# Mutating a nanobody against a class II aldolase/adducin domain protein

The target was a protein containing a class II aldolase/adducin N-terminal domain. Its binding site combined a largely nonpolar patch of helical surface with neighbouring loops that carried polar and charged side chains.

Target sequence: MSDQEAELRDRIVRLGRSAEALGLVMHAQGNLSCRVPDTDLVLITPTHIPYSELEPGDLVTLDLRGRKVRGRHSPSSESSTHLLAYRAHSGVGGCVHVEPPYLNALYCVGEQLPNILGNFVYLFGGKGLAVAPPMASGSEEFAERSLAAMGDRHGVVWQNHGLFCVGRDIRLAFERCVAAEQAARVYYLTLALDAGRPAPIPPEVQTEMIRAARRLV

Starting nanobody sequence: QVQLQESGGGLVQPGGSLRLSCAASGFTFILYAMGWFRQAPGKEREFVAASKTSSGSTNYADSVKGRFTISTDNAKNTVYLQMNSLNSGDTAVYYCAAVSLLDSDPGDPEDYEYWGQGTQVTVSS

Folding the sequences together gives this model.
Amino acid sequence: MSDQEAELRDRIVRLGRSAEALGLVMHAQGNLSCRVPDTDLVLITPTHIPYSELEPGDLVTLDLRGRKVRGRHSPSSESSTHLLAYRAHSGVGGCVHVEPPYLNALYCVGEQLPNILGNFVYLFGGKGLAVAPPMASGSEEFAERSLAAMGDRHGVVWQNHGLFCVGRDIRLAFERCVAAEQAARVYYLTLALDAGRPAPIPPEVQTEMIRAARRLV
Amino acid sequence: QVQLQESGGGLVQPGGSLRLSCAASGFTFILYAMGWFRQAPGKEREFVAASKTSSGSTNYADSVKGRFTISTDNAKNTVYLQMNSLNSGDTAVYYCAAVSLLDSDPGDPEDYEYWGQGTQVTVSS
Repeated sequence: MSDQEAELRDRIVRLGRSAEALGLVMHAQGNLSCRVPDTDLVLITPTHIPYSELEPGDLVTLDLRGRKVRGRHSPSSESSTHLLAYRAHSGVGGCVHVEPPYLNALYCVGEQLPNILGNFVYLFGGKGLAVAPPMASGSEEFAERSLAAMGDRHGVVWQNHGLFCVGRDIRLAFERCVAAEQAARVYYLTLALDAGRPAPIPPEVQTEMIRAARRLV
Repeated sequence: QVQLQESGGGLVQPGGSLRLSCAASGFTFILYAMGWFRQAPGKEREFVAASKTSSGSTNYADSVKGRFTISTDNAKNTVYLQMNSLNSGDTAVYYCAAVSLLDSDPGDPEDYEYWGQGTQVTVSS
């Protein structure tokens, strides 16, 4: 195992614990993966191990076709979706699935998350989240339908299930999950204020926010 | 193995029409944007049209807007270019290309991962 792979294993464990602390997952929900740079190897969380007990040695190394290269556990049952994202999108280096309660609540009742917060706007390029209808996860069919629904966006809501986000690395994929849930929580709270629906950020302002963020290197 | 196979090129009179086809295999078609590019002798390859297969959204070069239509048949993994009102400036080798939907510019040939071998379109009186 390379030093790079070992470092990435530590990173996934820390992000999994952070996801639990932030309320994005509970117990063993969700799954995190990254592609080892300049290789065809993917590190993914195992099935059925709580994040509080997860250690770097528990992670599973797969090739892009899902063959286990290294690891004593079965990979996440949703690994097919992560692997397809890496196979189809060479610029994707990280994938995160979480089950965030505020976002789930909104999408379970047919709401969608509007562009009301700047961080959500620039992390998702002003395109927001895609929605995939309810279906059983863990198959190649699910992976294809989920990513087709995602299209050119960086996140898709699996209705009645959770959120799947991608990024150039796992940190960006994770940040997208955080931003989506935070925006969902804010939106939920604005609806409770009985002041009418919050206005989205005007499109021209969204464009300037995205442009300004790209200038910050 | 990824393959893009163009067909439908040929000789046509000014004002005429042609339909190009590109059959794709070896990748998950619905996760890509498909594009048509063209290259005339002595010129750089230029963007013609692109379609995002999942949404059906399209983009066209200004020189072909209103005359050319890109479409896809996702069940057959095939992209088409319907070319109407052809003129001598449309004479070129036409290339089919594919790029992933994420973080790419479908109008930029440098972003495209896969390319076909090209099909000749010649418009002559």

Residues are numbered sequentially along each chain, not by an antibody scheme. All structures and binding outcomes here were predicted by computer, and none was measured.

In the starting model, the nanobody's CDR1 loop covered the helical patch, with Leu31 against the target's Leu84, Ala88, Leu147 and Ala148. Lys52 in CDR2 formed a salt bridge with the target's Asp152, although it also lay near the like-charged Lys127. CDR3 ran along the target loops bearing His89, Asp152 and His154.

Each variant was built on, and compared with, the best design so far, called the template. Mutations always refer to the nanobody.

## Leu31→Tyr

With tyrosine at CDR1 position 31, the modelled interface deteriorated sharply. Leucine had nestled among the target's Leu84, Ala88, Leu147 and Ala148, whereas the variant could not be placed reliably. Those nonpolar residues probably left too little room for a long, rigid ring, and offered its hydroxyl no side-chain partner.

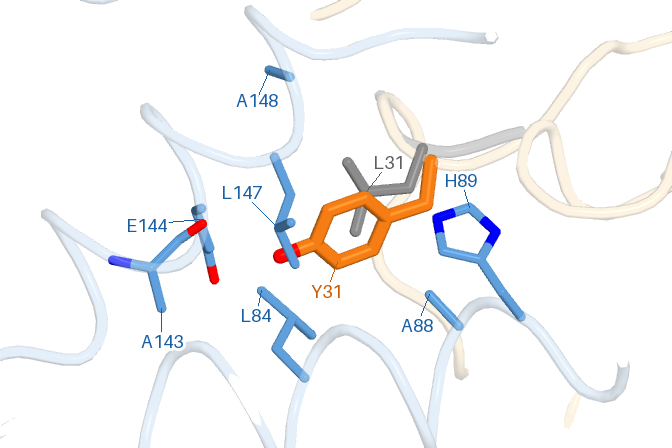
Leu31→Tyr overlaid on the template's pose, with the old side chain gray, the new one orange and target residues, including Leu84, Ala88, Leu147 and Ala148, blue. Each close-up shows one of several predicted models, with close polar atoms joined by dashes; the description keeps to bonds found in a majority of the models.

## Ile30→Val

Shortening CDR1's Ile30 to valine was predicted to stabilize the complex, and this variant became the template. Both side chains rested on the target's Ala148, so the contacts did not explain the gain. Valine keeps isoleucine's branched, nonpolar character with one carbon fewer, which may have fitted more comfortably.

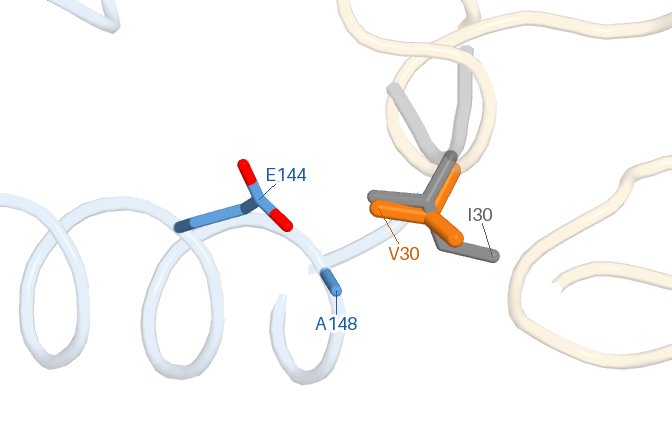
Ile30→Val beside the target's Glu144 and Ala148.

## Leu31→Lys/Leu101→Lys/Leu102→Thr

This combination was predicted to destabilize the complex severely, leaving no dependable binding pose. Besides Leu31 on the helical patch, it removed CDR3's Leu101 from the target's Gly151 and Asp152, and Leu102 from His89 and Asp152. Burying charged or polar groups costs them their surrounding water, a plausible penalty here, though no single mutation could be blamed.

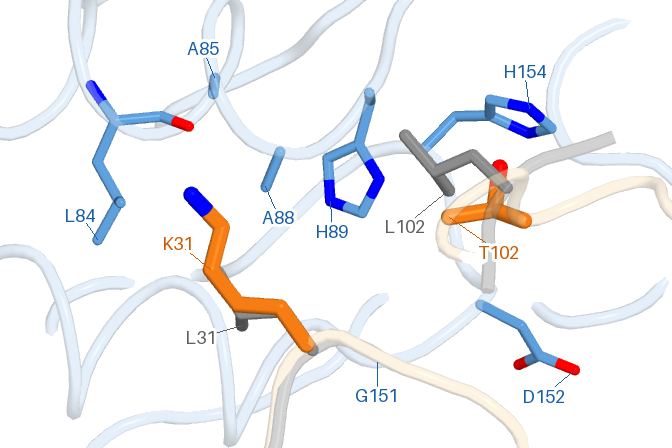
Leu31→Lys and Leu102→Thr overlaid on the template's pose, near the target's Leu84, Ala88, His89 and Asp152.

## Leu31→Val/Ser54→Leu/Ser100→Tyr

The modelled interface became far worse with these mutations. In the template, CDR2's Ser54 touched the target's Ala148 and CDR3's Ser100 touched His89; the variant had no trustworthy pose. Valine may have underfilled Leu31's space while the larger replacements crowded the serine sites, but the effects could not be separated.

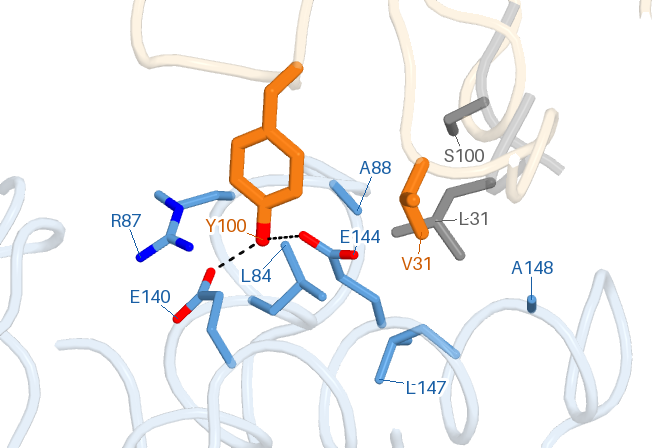
Leu31→Val and Ser100→Tyr with the target's Leu84, Arg87, Ala88, Leu147 and Ala148.

## Leu101→Lys

Lysine at position 101 alone caused a steep deterioration of the modelled interface. The target's nearby Asp152 might seem to invite a positive charge, yet leucine's packing against it and Gly151 gave way to an uncertain pose. The position apparently needed nonpolar contact, and Asp152 already had a partner in the nanobody's Lys52.

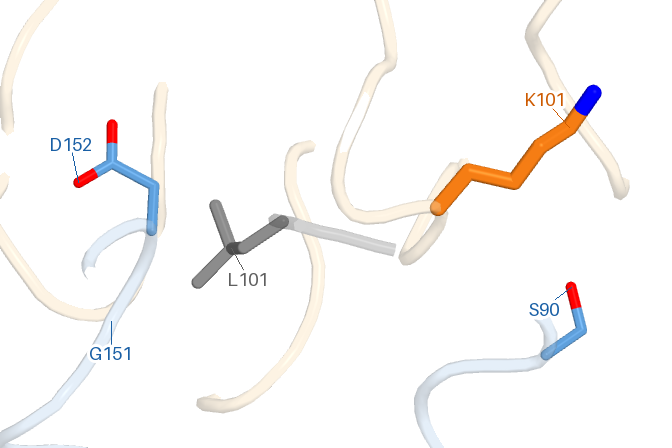
Leu101→Lys overlaid on the template's pose, by the target's Ser90, Gly151 and Asp152.

## Ser54→Leu

On its own, Ser54→Leu was predicted to be strongly destabilizing. Serine had fitted against the target's Ala148, but with leucine no convincing arrangement emerged. A greasy side chain can suit an alanine neighbour chemically and still be too large, which seemed the likely problem.

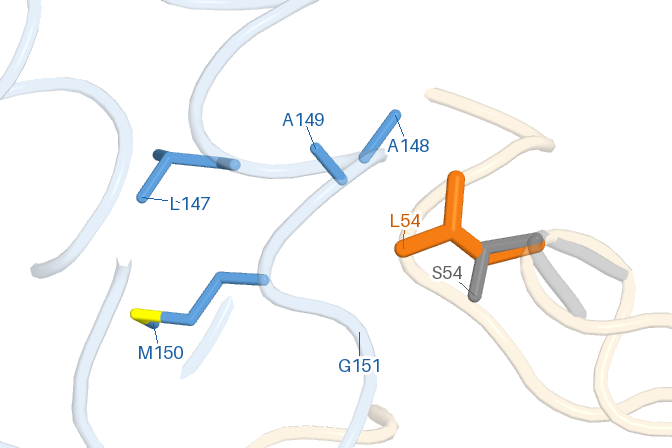
Ser54→Leu overlaid on the template's pose, next to target residues Leu147 through Gly151.

## Val30→Phe/Leu31→Ile/Leu102→Lys

Together, these mutations made the modelled interface much poorer, and its geometry could not be trusted. Phenylalanine added bulk where Val30 had met the target's Ala148, isoleucine moved the branch point of the closely surrounded Leu31, and lysine put a charge where Leu102 had contacted His89 and Asp152. Any of them could have been responsible.

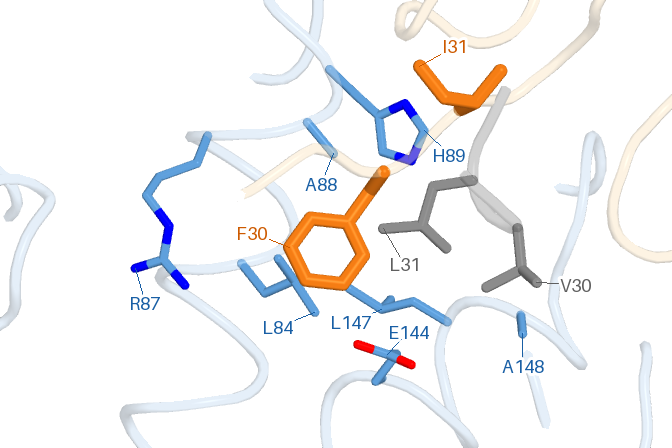
Val30→Phe and Leu31→Ile overlaid on the template's pose, among the target's Leu84, Ala88, Glu144, Leu147 and Ala148.

## Tyr32→Ser

Cutting CDR1's Tyr32 down to serine led to a large predicted loss of stability. Tyrosine only grazed the target's Ala88 in this template, so direct contact hardly explained why the variant lacked a reliable pose. The ring may have helped hold the nanobody's own loops in shape.

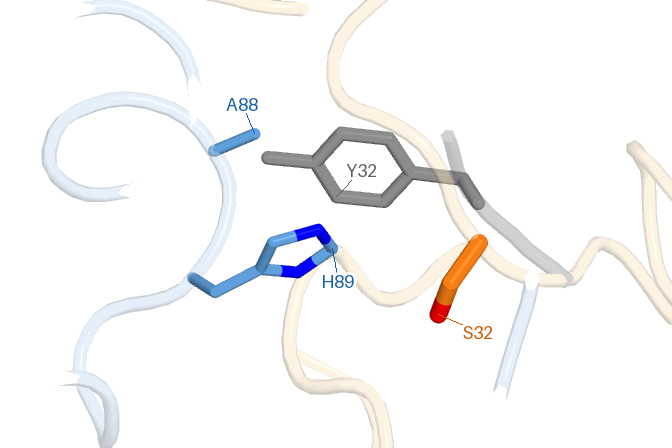
Tyr32→Ser overlaid on the template's pose, near the target's Ala88 and His89.

## Leu101→Met

The modelled interface improved with methionine at position 101, which joined Val30 in the template. Like leucine, it lay against the target's Gly151 and Asp152, while the neighbouring nanobody residue Ser100 gained a hydrogen bond to the target's His89. Methionine is flexible like lysine but uncharged, and may have let CDR3 settle more closely without burying a charge.

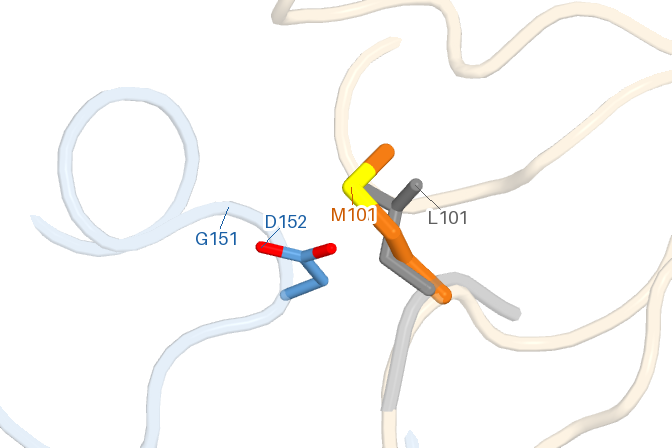
Leu101→Met against the target's Gly151 and Asp152.

## Ser100→Arg/Met101→Val/Leu102→Ile

Rewriting this stretch of CDR3 was predicted to destabilize the complex greatly. The template had Ser100 hydrogen-bonded to the target's His89, with Met101 and Leu102 packed around Asp152; the variant could not be positioned with confidence. Arginine's bulk or valine's shorter reach might have mattered, but no mutation was isolated.

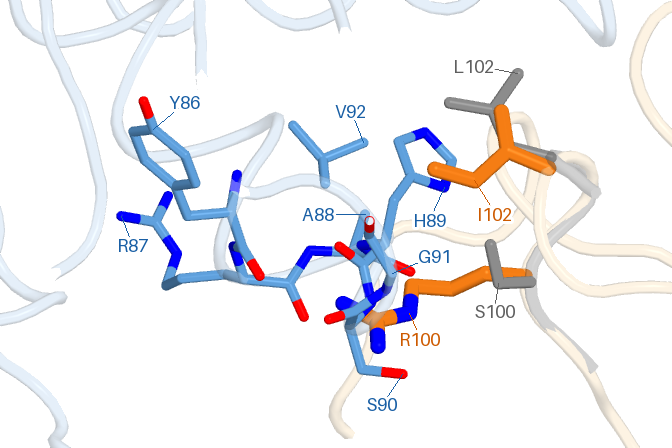
Leu102→Ile and Ser100→Arg overlaid on the template's pose, along target residues Tyr86 through Val92.

## Leu31→Tyr/Tyr32→Arg/Glu113→Asp

A major deterioration of the modelled interface followed these mutations, again without a credible pose. In this template, Tyr32 touched the target's Ala88 and hydrogen-bonded to its backbone, while CDR3's Glu113 only brushed Ser90. Leu31→Tyr had already been damaging alone, so the result said little about the other mutations.

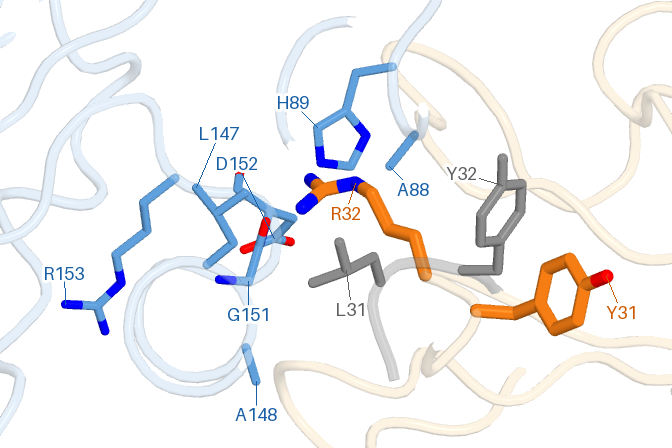
Leu31→Tyr and Tyr32→Arg overlaid on the template's pose, near the target's Ala88, His89, Leu147 and Ala148.

## Glu113→Lys

Reversing the charge at position 113 was predicted to destabilize the complex. Glutamate's light contact with the target's Ser90 was replaced by an equally light one between lysine and Arg87, and the nanobody's Asp103 lost its hydrogen bond to the target's His154. Repulsion between the positive side chains may have nudged CDR3 out of place.

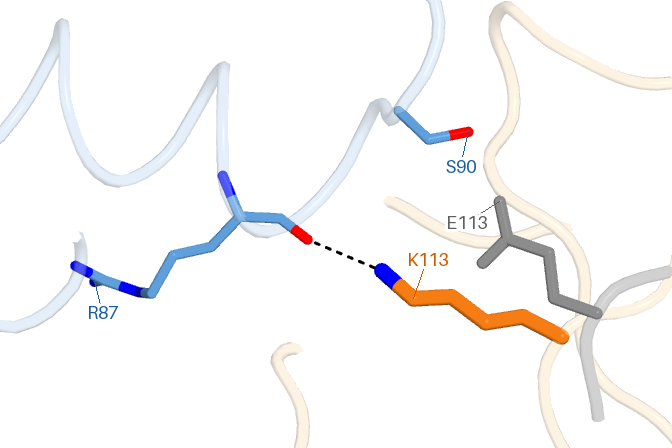
Glu113→Lys with the target's Arg87 and Ser90.

## Tyr32→Phe

Removing the hydroxyl from Tyr32 left the modelled interface essentially unchanged, and the template kept tyrosine. Phenylalanine lost the hydrogen bond to the backbone of the target's Ala88 but still leaned on that residue, and the nanobody's Ser100 gained packing against His89. Taken with the serine result, this suggested that the ring mattered more than the hydroxyl.

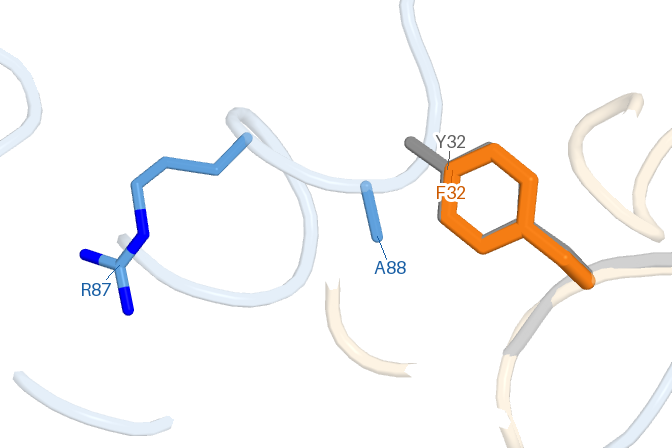
Tyr32→Phe beside the target's Arg87 and Ala88.

## Ser55→Asp

Aspartate at CDR2 position 55 made no appreciable difference to predicted stability and was not carried forward. Neither side chain kept a steady contact with the target, so the new charge probably sat in solvent.

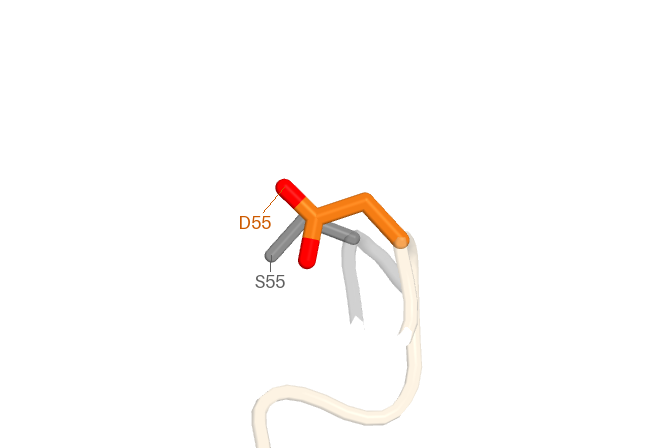
Ser55→Asp, with no target residue close enough to be drawn.

## Tyr32→His/Ser100→Gly/Leu102→Ile

This set improved the modelled interface, and all three mutations entered the template. Histidine kept a ring against the target's Ala88, without tyrosine's hydrogen bond. Glycine gave up serine's hydrogen bond to the target's His89 and only skimmed it and Ala88, but the backbone of the nanobody's Met101 now bonded to His89.

Ile102 retained leucine's contacts with the target's His89 and Asp152 and also reached the strand residues Val92 and Val166, while the nanobody's Asp103 gained packing against His154. Glycine's small size and flexibility may have let CDR3 sit deeper, although the credit belonged to the combination. Leu102→Ile had also appeared in a much poorer variant, so its neighbours evidently mattered.

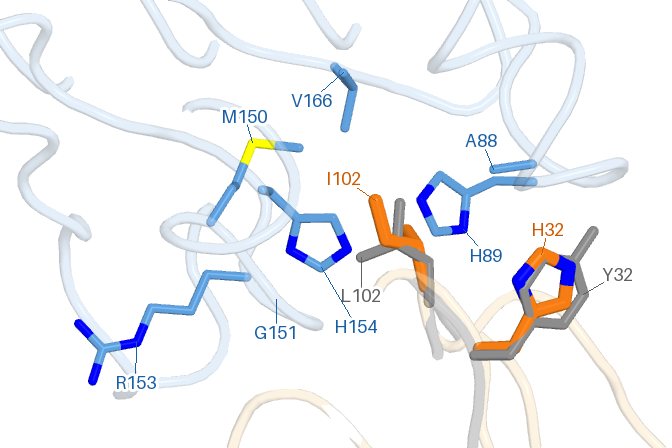
Leu102→Ile and Tyr32→His with target residues including Ala88, His89, His154 and Val166.

## Gly100→Lys

Lysine at position 100 was predicted to destabilize the complex drastically. Glycine had made only faint contact with the target's Ala88 and His89, yet replacing it left no reliable pose. With tyrosine and arginine also appearing here only in much poorer variants, the position probably lacked room for a large side chain.

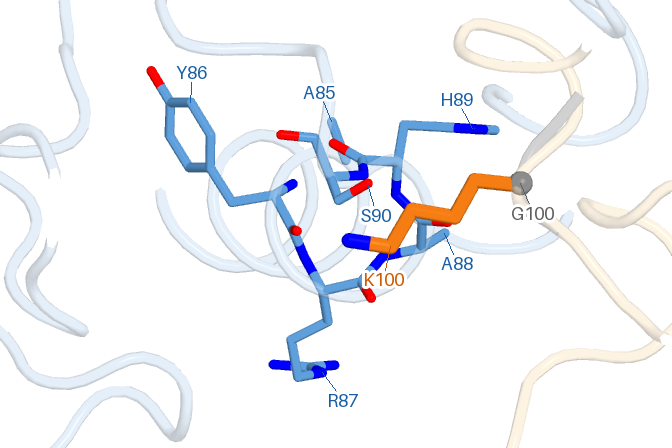
Gly100→Lys overlaid on the template's pose, beside target residues Ala85 through Ser90.

## The final design

The best design carried Ile30→Val/Tyr32→His/Ser100→Gly/Leu101→Met/Leu102→Ile. Its interface was modelled with confidence and was predicted to be far better than the starting one.

Final nanobody sequence: QVQLQESGGGLVQPGGSLRLSCAASGFTFVLHAMGWFRQAPGKEREFVAASKTSSGSTNYADSVKGRFTISTDNAKNTVYLQMNSLNSGDTAVYYCAAVGMIDSDPGDPEDYEYWGQGTQVTVSS

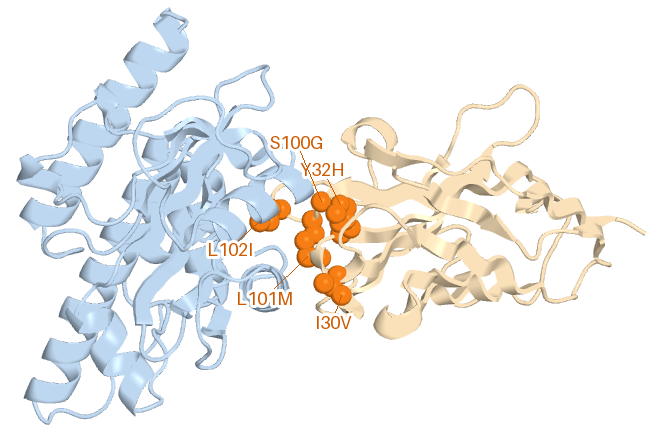
The final complex, with the target pale blue, the nanobody pale orange and side chains that differ from the start as orange spheres.

## What this target wants from a binder

On the helical patch, the predictions favored modest nonpolar side chains: valine at nanobody position 30 against the target's Ala148, and leucine at 31 among Leu84, Ala88, Leu147 and Ala148. Every variant that replaced Leu31 fared much worse, though only tyrosine was tested alone. Position 32 appeared to need a ring beside the target's Ala88, with its hydrogen bond dispensable.

In CDR3, the predictions favored a small residue at 100, methionine at 101 over the target's Gly151 and Asp152, and, alongside Gly100 and His32, isoleucine at 102 reaching Val92 and Val166. Polar links completed the interface, from the nanobody's Lys52 to Asp152, its Met101 backbone to His89 and its Asp103 to His154, although Lys52 and Asp103 were never mutated.

The predictions argued against extra bulk at nanobody positions 31, 54 and 100, against shrinking 32 to serine, and against lysine at 100, 101 or 113, even where an acidic target residue lay nearby.